The starting design is an 88-residue helical minibinder that sits against the C-terminal part of its target, the positive regulator of late transcription from Aggregatibacter.

The target sequence, possibly one domain of the protein, is: MTLQAKSTQEEALPSEKIKGKYEGLIGEMFDVLINEFEKNSKTKNEALELAESTVLTIANYFGGRSFYLPNGTRLKAQIRANRIFKEFKGDNMNELTRKYSLSSPHIYAILRKQQKLRKMNQ

The binder starts as: SEEEREELAKSLRERAKVLGEKLKKAAEEDDDEEVLKLGQEAFALFKEYSKAGLSDEDLGEIAFEMFVKGGDDPELAEDVARNVVAEV

Most contacts fall on one target helix, running through S104, P105, Y108, R112 and K116. The binder's L36, Q40 and F43 gather around target P105, while its F67, D72 and V80 meet target Y108. Binder aspartates 30, 32, 72 and 73 pair with positive charges along the same helix, and the binder's fourth helix reaches across to target F88, G90 and M93. All structures and binding changes here come from a prediction model's assessment of each variant, not from measurements. Each step modifies the best design so far, called the parent sequence.

The first step, V35->E, is predicted to be advantageous. In the binder's second helix, valine rests against target A109, whereas glutamate forms a salt bridge with target R112. Binder L23 also settles against R112 and binder F43 against target Y108, while binder D32 and L36 lose some packing. Another acid probably suits this basic stretch of the target, and E35 is carried forward.

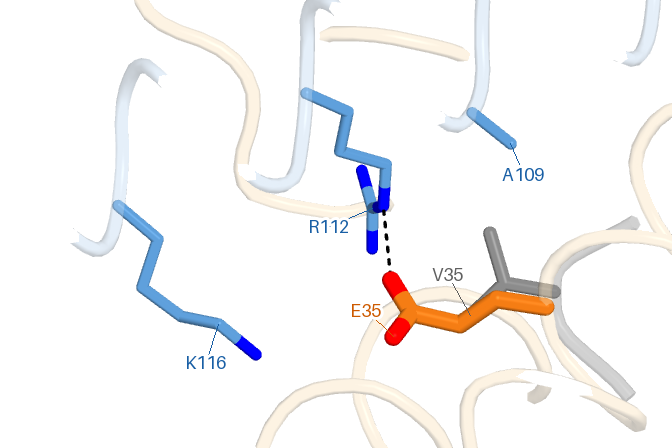
V35->E is shown with the old side chain in gray, the new one in orange, and target A109, R112 and K116 in blue. Here and below, any dashes link polar atoms that lie close in one sampled model; a bond that most other predictions lack is treated as absent in the text.

With K24->A, the modelled interface is essentially unchanged. This first-helix lysine only grazes target R112, as does the alanine, so there appears to be little to gain or lose. The parent sequence keeps K24.

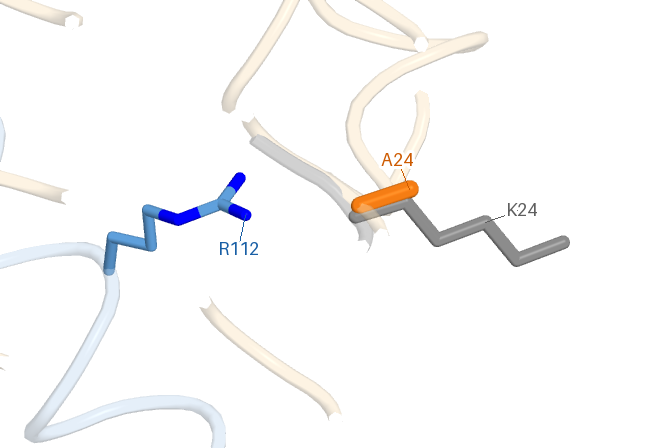
K24->A is shown beside target R112.

The V80->M variant is predicted to bind more weakly. Valine in the fourth helix lies against target Y108, and methionine keeps that contact while reaching target R112. Some contacts appear elsewhere, but binder F67 leaves Y108, binder L23 loses its backbone hydrogen bond to R112, and binder D30 loses its salt bridge to target K113. The longer side chain may disturb the fit of its neighbours, and V80 stays.

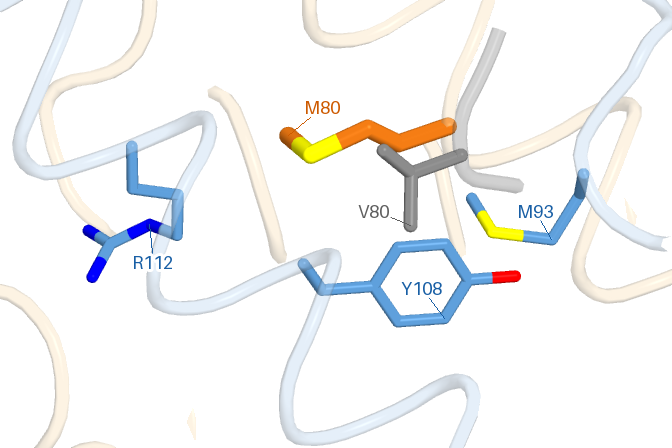
V80->M is shown with target M93, Y108 and R112.

Next comes D32->F/L36->E/Q40->D/D72->Y, and the modelled interface deteriorates sharply. F32 trades a salt bridge to target K113 for contact with target H106, A109 and I110. E36 adds a hydrogen bond to target S103, while D40 scarcely reaches target P105. Y72 lies against target Y108 and R112 but cannot keep the aspartate's salt bridge, and the first helix loses its backbone hydrogen bonds to target R112 and K116. The lost polar pairings may outweigh the new packing, though no single change can be blamed. None is kept.

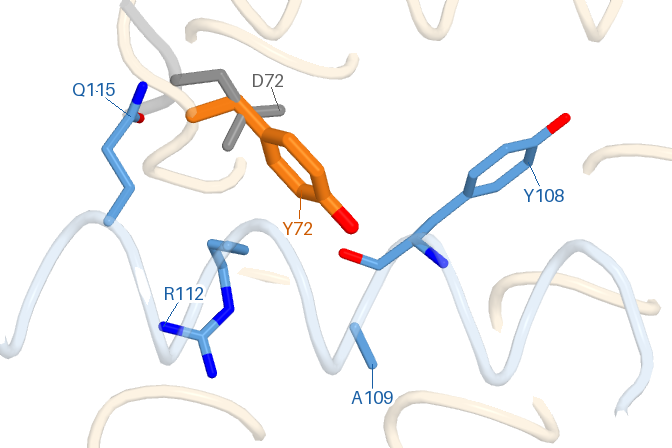
The D72->Y change is shown with target Y108, A109, R112 and Q115.

D73->A is predicted to be tolerated. This binder loop residue gives up its salt bridge to target K119 and its packing against target Q115, but retains a backbone hydrogen bond to Q115. That suggests this particular charge pair contributes little. With no gain, D73 remains.

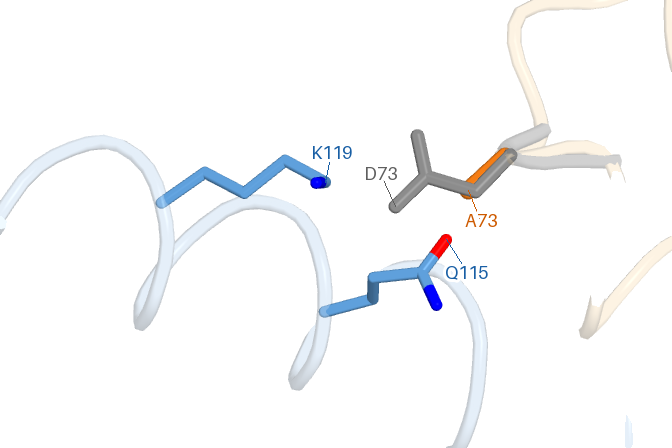
D73->A appears alongside target Q115 and K119.

For E35->W, the prediction is a strongly damaging effect. Tryptophan spreads over target Y108, A109 and R112, but the salt bridge to R112 is gone. Binder L23 also loses its hold on R112, and binder F43 comes away from Y108. Since glutamate outperforms both valine and tryptophan, this position seems to favor charge, with bulk possibly an added burden. E35 is retained.

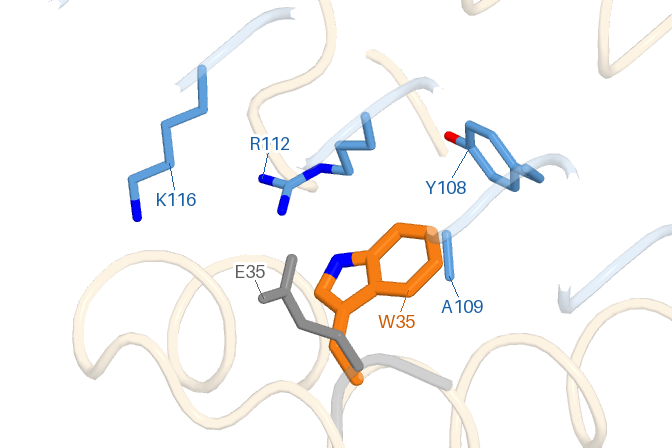
E35->W is shown among target Y108, A109, R112 and K116.

Changing Q40->M leaves predicted binding about where it is. Both side chains touch target P105 from the second helix, so glutamine's polar amide does not seem essential. The parent sequence stays the same.

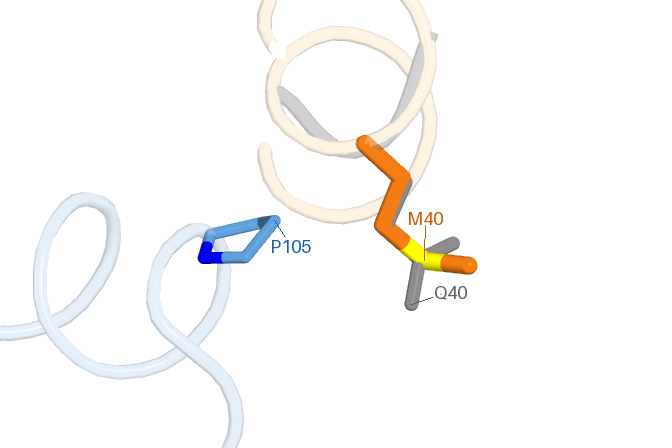
Q40->M is shown next to target P105.

The combination L23->R/Q40->W/D72->W/L76->Y is predicted to bind far more weakly. The binder can no longer be placed reliably, so there are no new contacts to interpret. In the parent sequence, these positions meet target P105, Y108, L111, R112 and Q115. Enlarging them all, while removing an acid and adding a positive charge near R112, plausibly spoils both shape and charge matching. The individual effects cannot be separated, and the set is dropped.

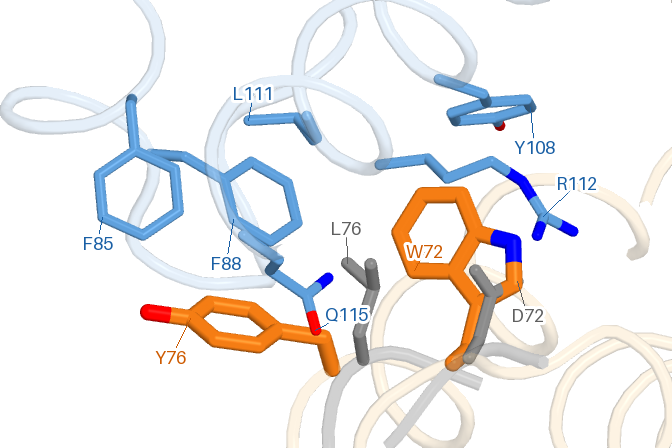
D72->W/L76->Y is shown with target F85, F88, Y108, L111, R112 and Q115.

After F43->T, the modelled interface deteriorates greatly. The phenylalanine in the second helix covers target S104, P105 and Y108, whereas threonine only brushes P105. Binder L23 also loses packing against target R112. A small polar side chain probably cannot replace the broad surface that a ring offers to proline and tyrosine, and F43 stays.

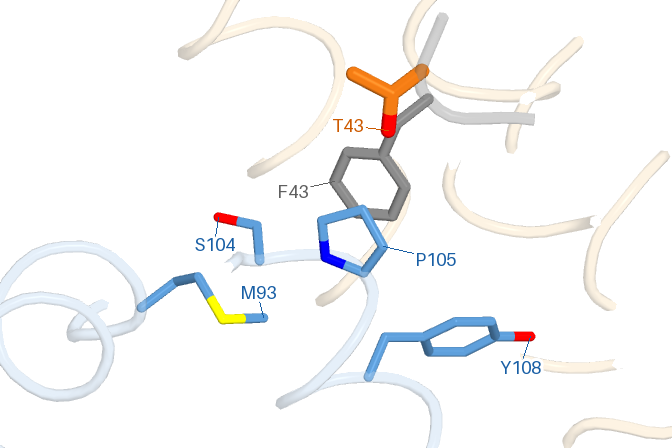
F43->T is shown with target M93, S104, P105 and Y108.

At the same position, F43->I is predicted to be damaging, though less so than threonine. Isoleucine also makes only marginal contact with target P105, and binder D30 loses its salt bridge to target K113. Hydrophobicity alone appears insufficient without the ring's reach and flat shape. The parent sequence again keeps phenylalanine.

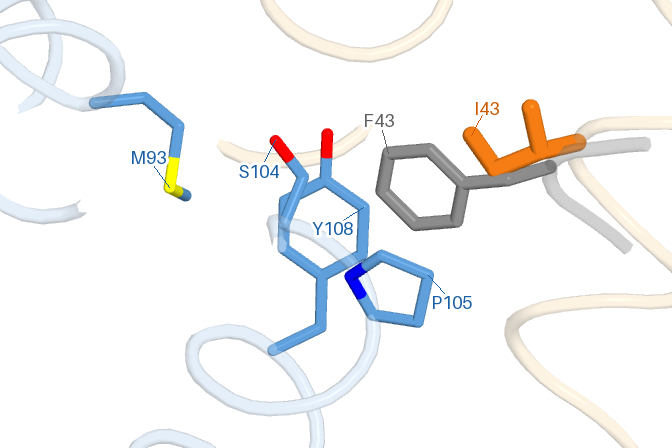
F43->I appears with target M93, S104, P105 and Y108.

L23->G makes little difference to the modelled interface. Leucine's side-chain contact with target R112 disappears, but the backbone hydrogen bond from this first-helix position survives. The main chain may be what matters most here. The change is not adopted.

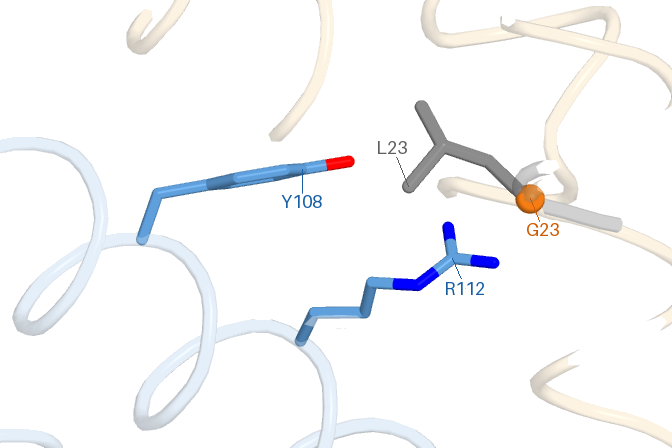
L23->G is shown near target Y108 and R112.

With G39->A, the modelled interface improves. Glycine in the second helix hardly reaches target P105, while alanine's methyl group meets both P105 and Y108, with no other contacts changing. It probably fills a small gap, and alanine's greater preference for helices may help too. A39 joins E35 in the parent sequence.

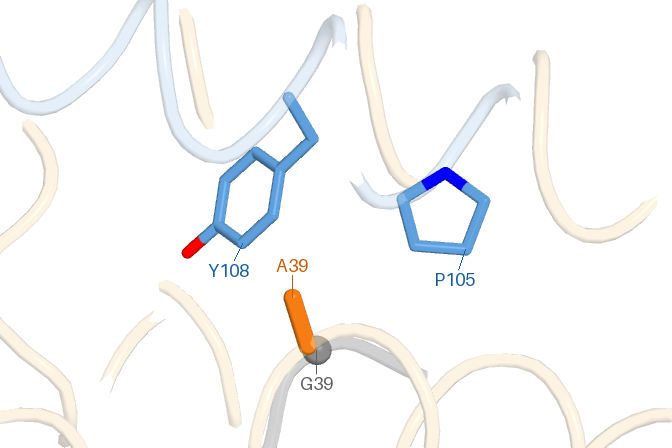
G39->A is shown with target P105 and Y108.

The next step, A27->G, is predicted to be neutral. Either residue makes a backbone hydrogen bond from the first helix to target K116, an interaction that needs no side chain. The parent sequence is unchanged.

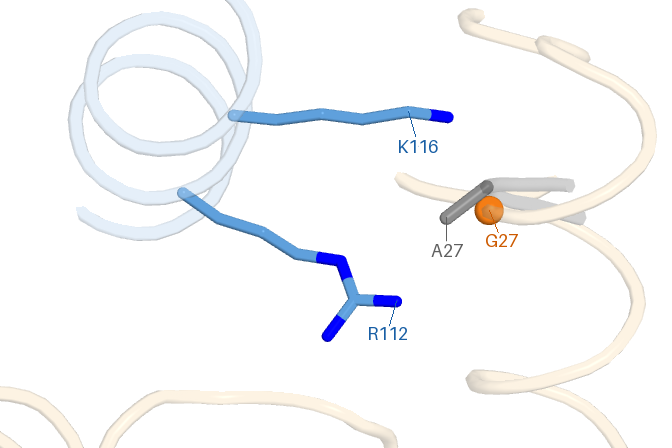
A27->G appears beside target R112 and K116.

The K17->N/A27->G/L59->I/L76->F variant is predicted to bind more tightly. In the fourth helix, F76 keeps leucine's contacts with target L111, R112 and Q115 and adds the target aromatics F88 and Y108. Binder L23 also reaches Y108 and binder N83 hydrogen-bonds to the backbone of target M93, while binder D73 loses packing against Q115. Binder positions 17 and 59 make no consistent target contact, and G27 keeps its backbone bond to target K116. The added aromatic contact is a plausible explanation, but F76 is not tested alone, so the gain belongs to the set. All four changes are carried forward.

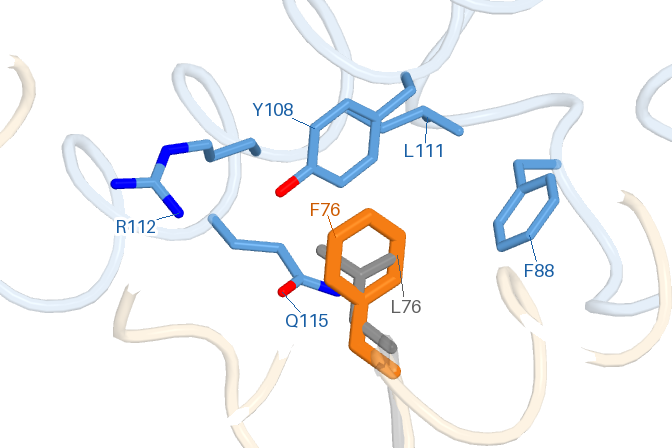
The L76->F change is shown among target F88, Y108, L111, R112 and Q115.

On this parent sequence, L23->Y is predicted to be damaging. Tyrosine touches target Y108 and R112 and keeps the backbone hydrogen bond, just as leucine does, and binder D32 gains packing against target K113. The contacts do not explain the decline. L23 is retained.

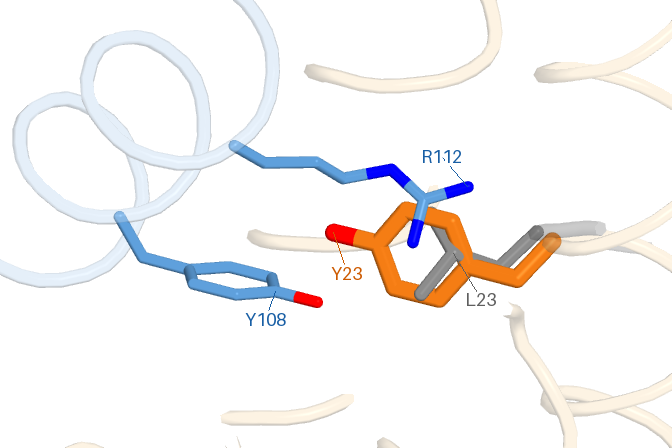
L23->Y is shown with target Y108 and R112.

For D30->R, predicted binding holds steady. This binder loop position loses its salt bridge to target K116, and the arginine only skims target M120. Binder G27 loses its hydrogen bond to K116 too, but binder E35 now pairs with that lysine, which may compensate. D30 stays.

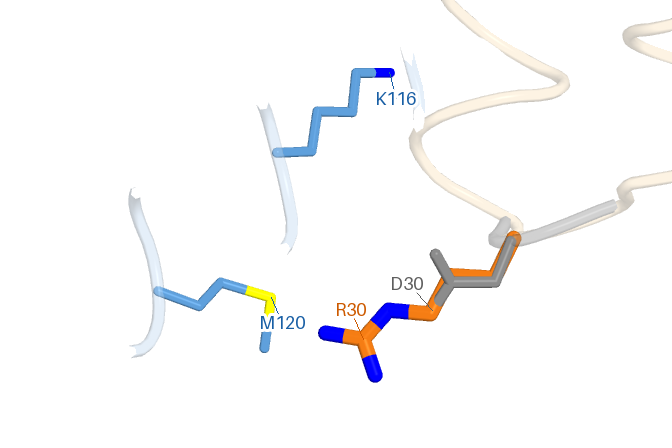
D30->R is shown with target K116 and M120.

The best design overall is therefore K17->N/A27->G/V35->E/G39->A/L59->I/L76->F. It has a confidently modelled interface and is predicted to bind much more tightly than the starting design.

Its sequence is: SEEEREELAKSLRERANVLGEKLKKAGEEDDDEEELKLAQEAFALFKEYSKAGLSDEDIGEIAFEMFVKGGDDPEFAEDVARNVVAEV

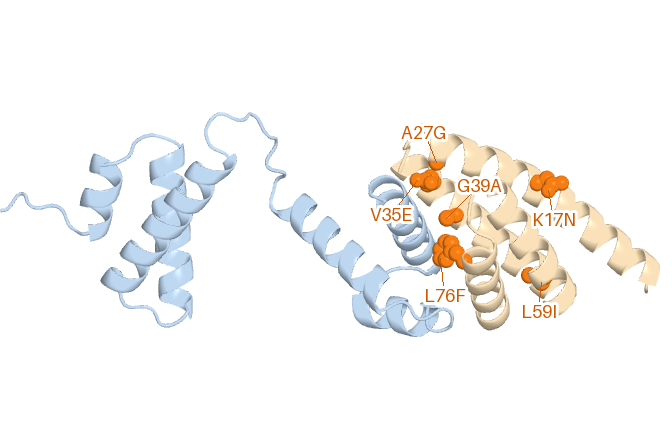
The whole final complex is shown with the target in pale blue, the binder in pale orange, and side chains that differ from the start as orange spheres.

Against this target, the predictions favor close nonpolar packing around its P105 and Y108, together with acidic side chains around its R112. On the binder, that means phenylalanine at 43, alanine rather than glycine at 39, a compact valine at 80 and glutamate at 35. Phenylalanine at 76, reaching target F88 and Y108, and aspartate at 72, linking target Y108 and R112, also look favorable, although the evidence for both comes from combined changes.

The predictions are more forgiving at binder positions 24, 27, 30 and 73, and accept methionine at 40 or glycine at 23, so not every visible contact needs preserving. They disfavor replacing the ring at 43 with a smaller branched side chain, introducing tryptophan at 35, methionine at 80 or tyrosine at 23, and combinations that exchange interface acids for large aromatics.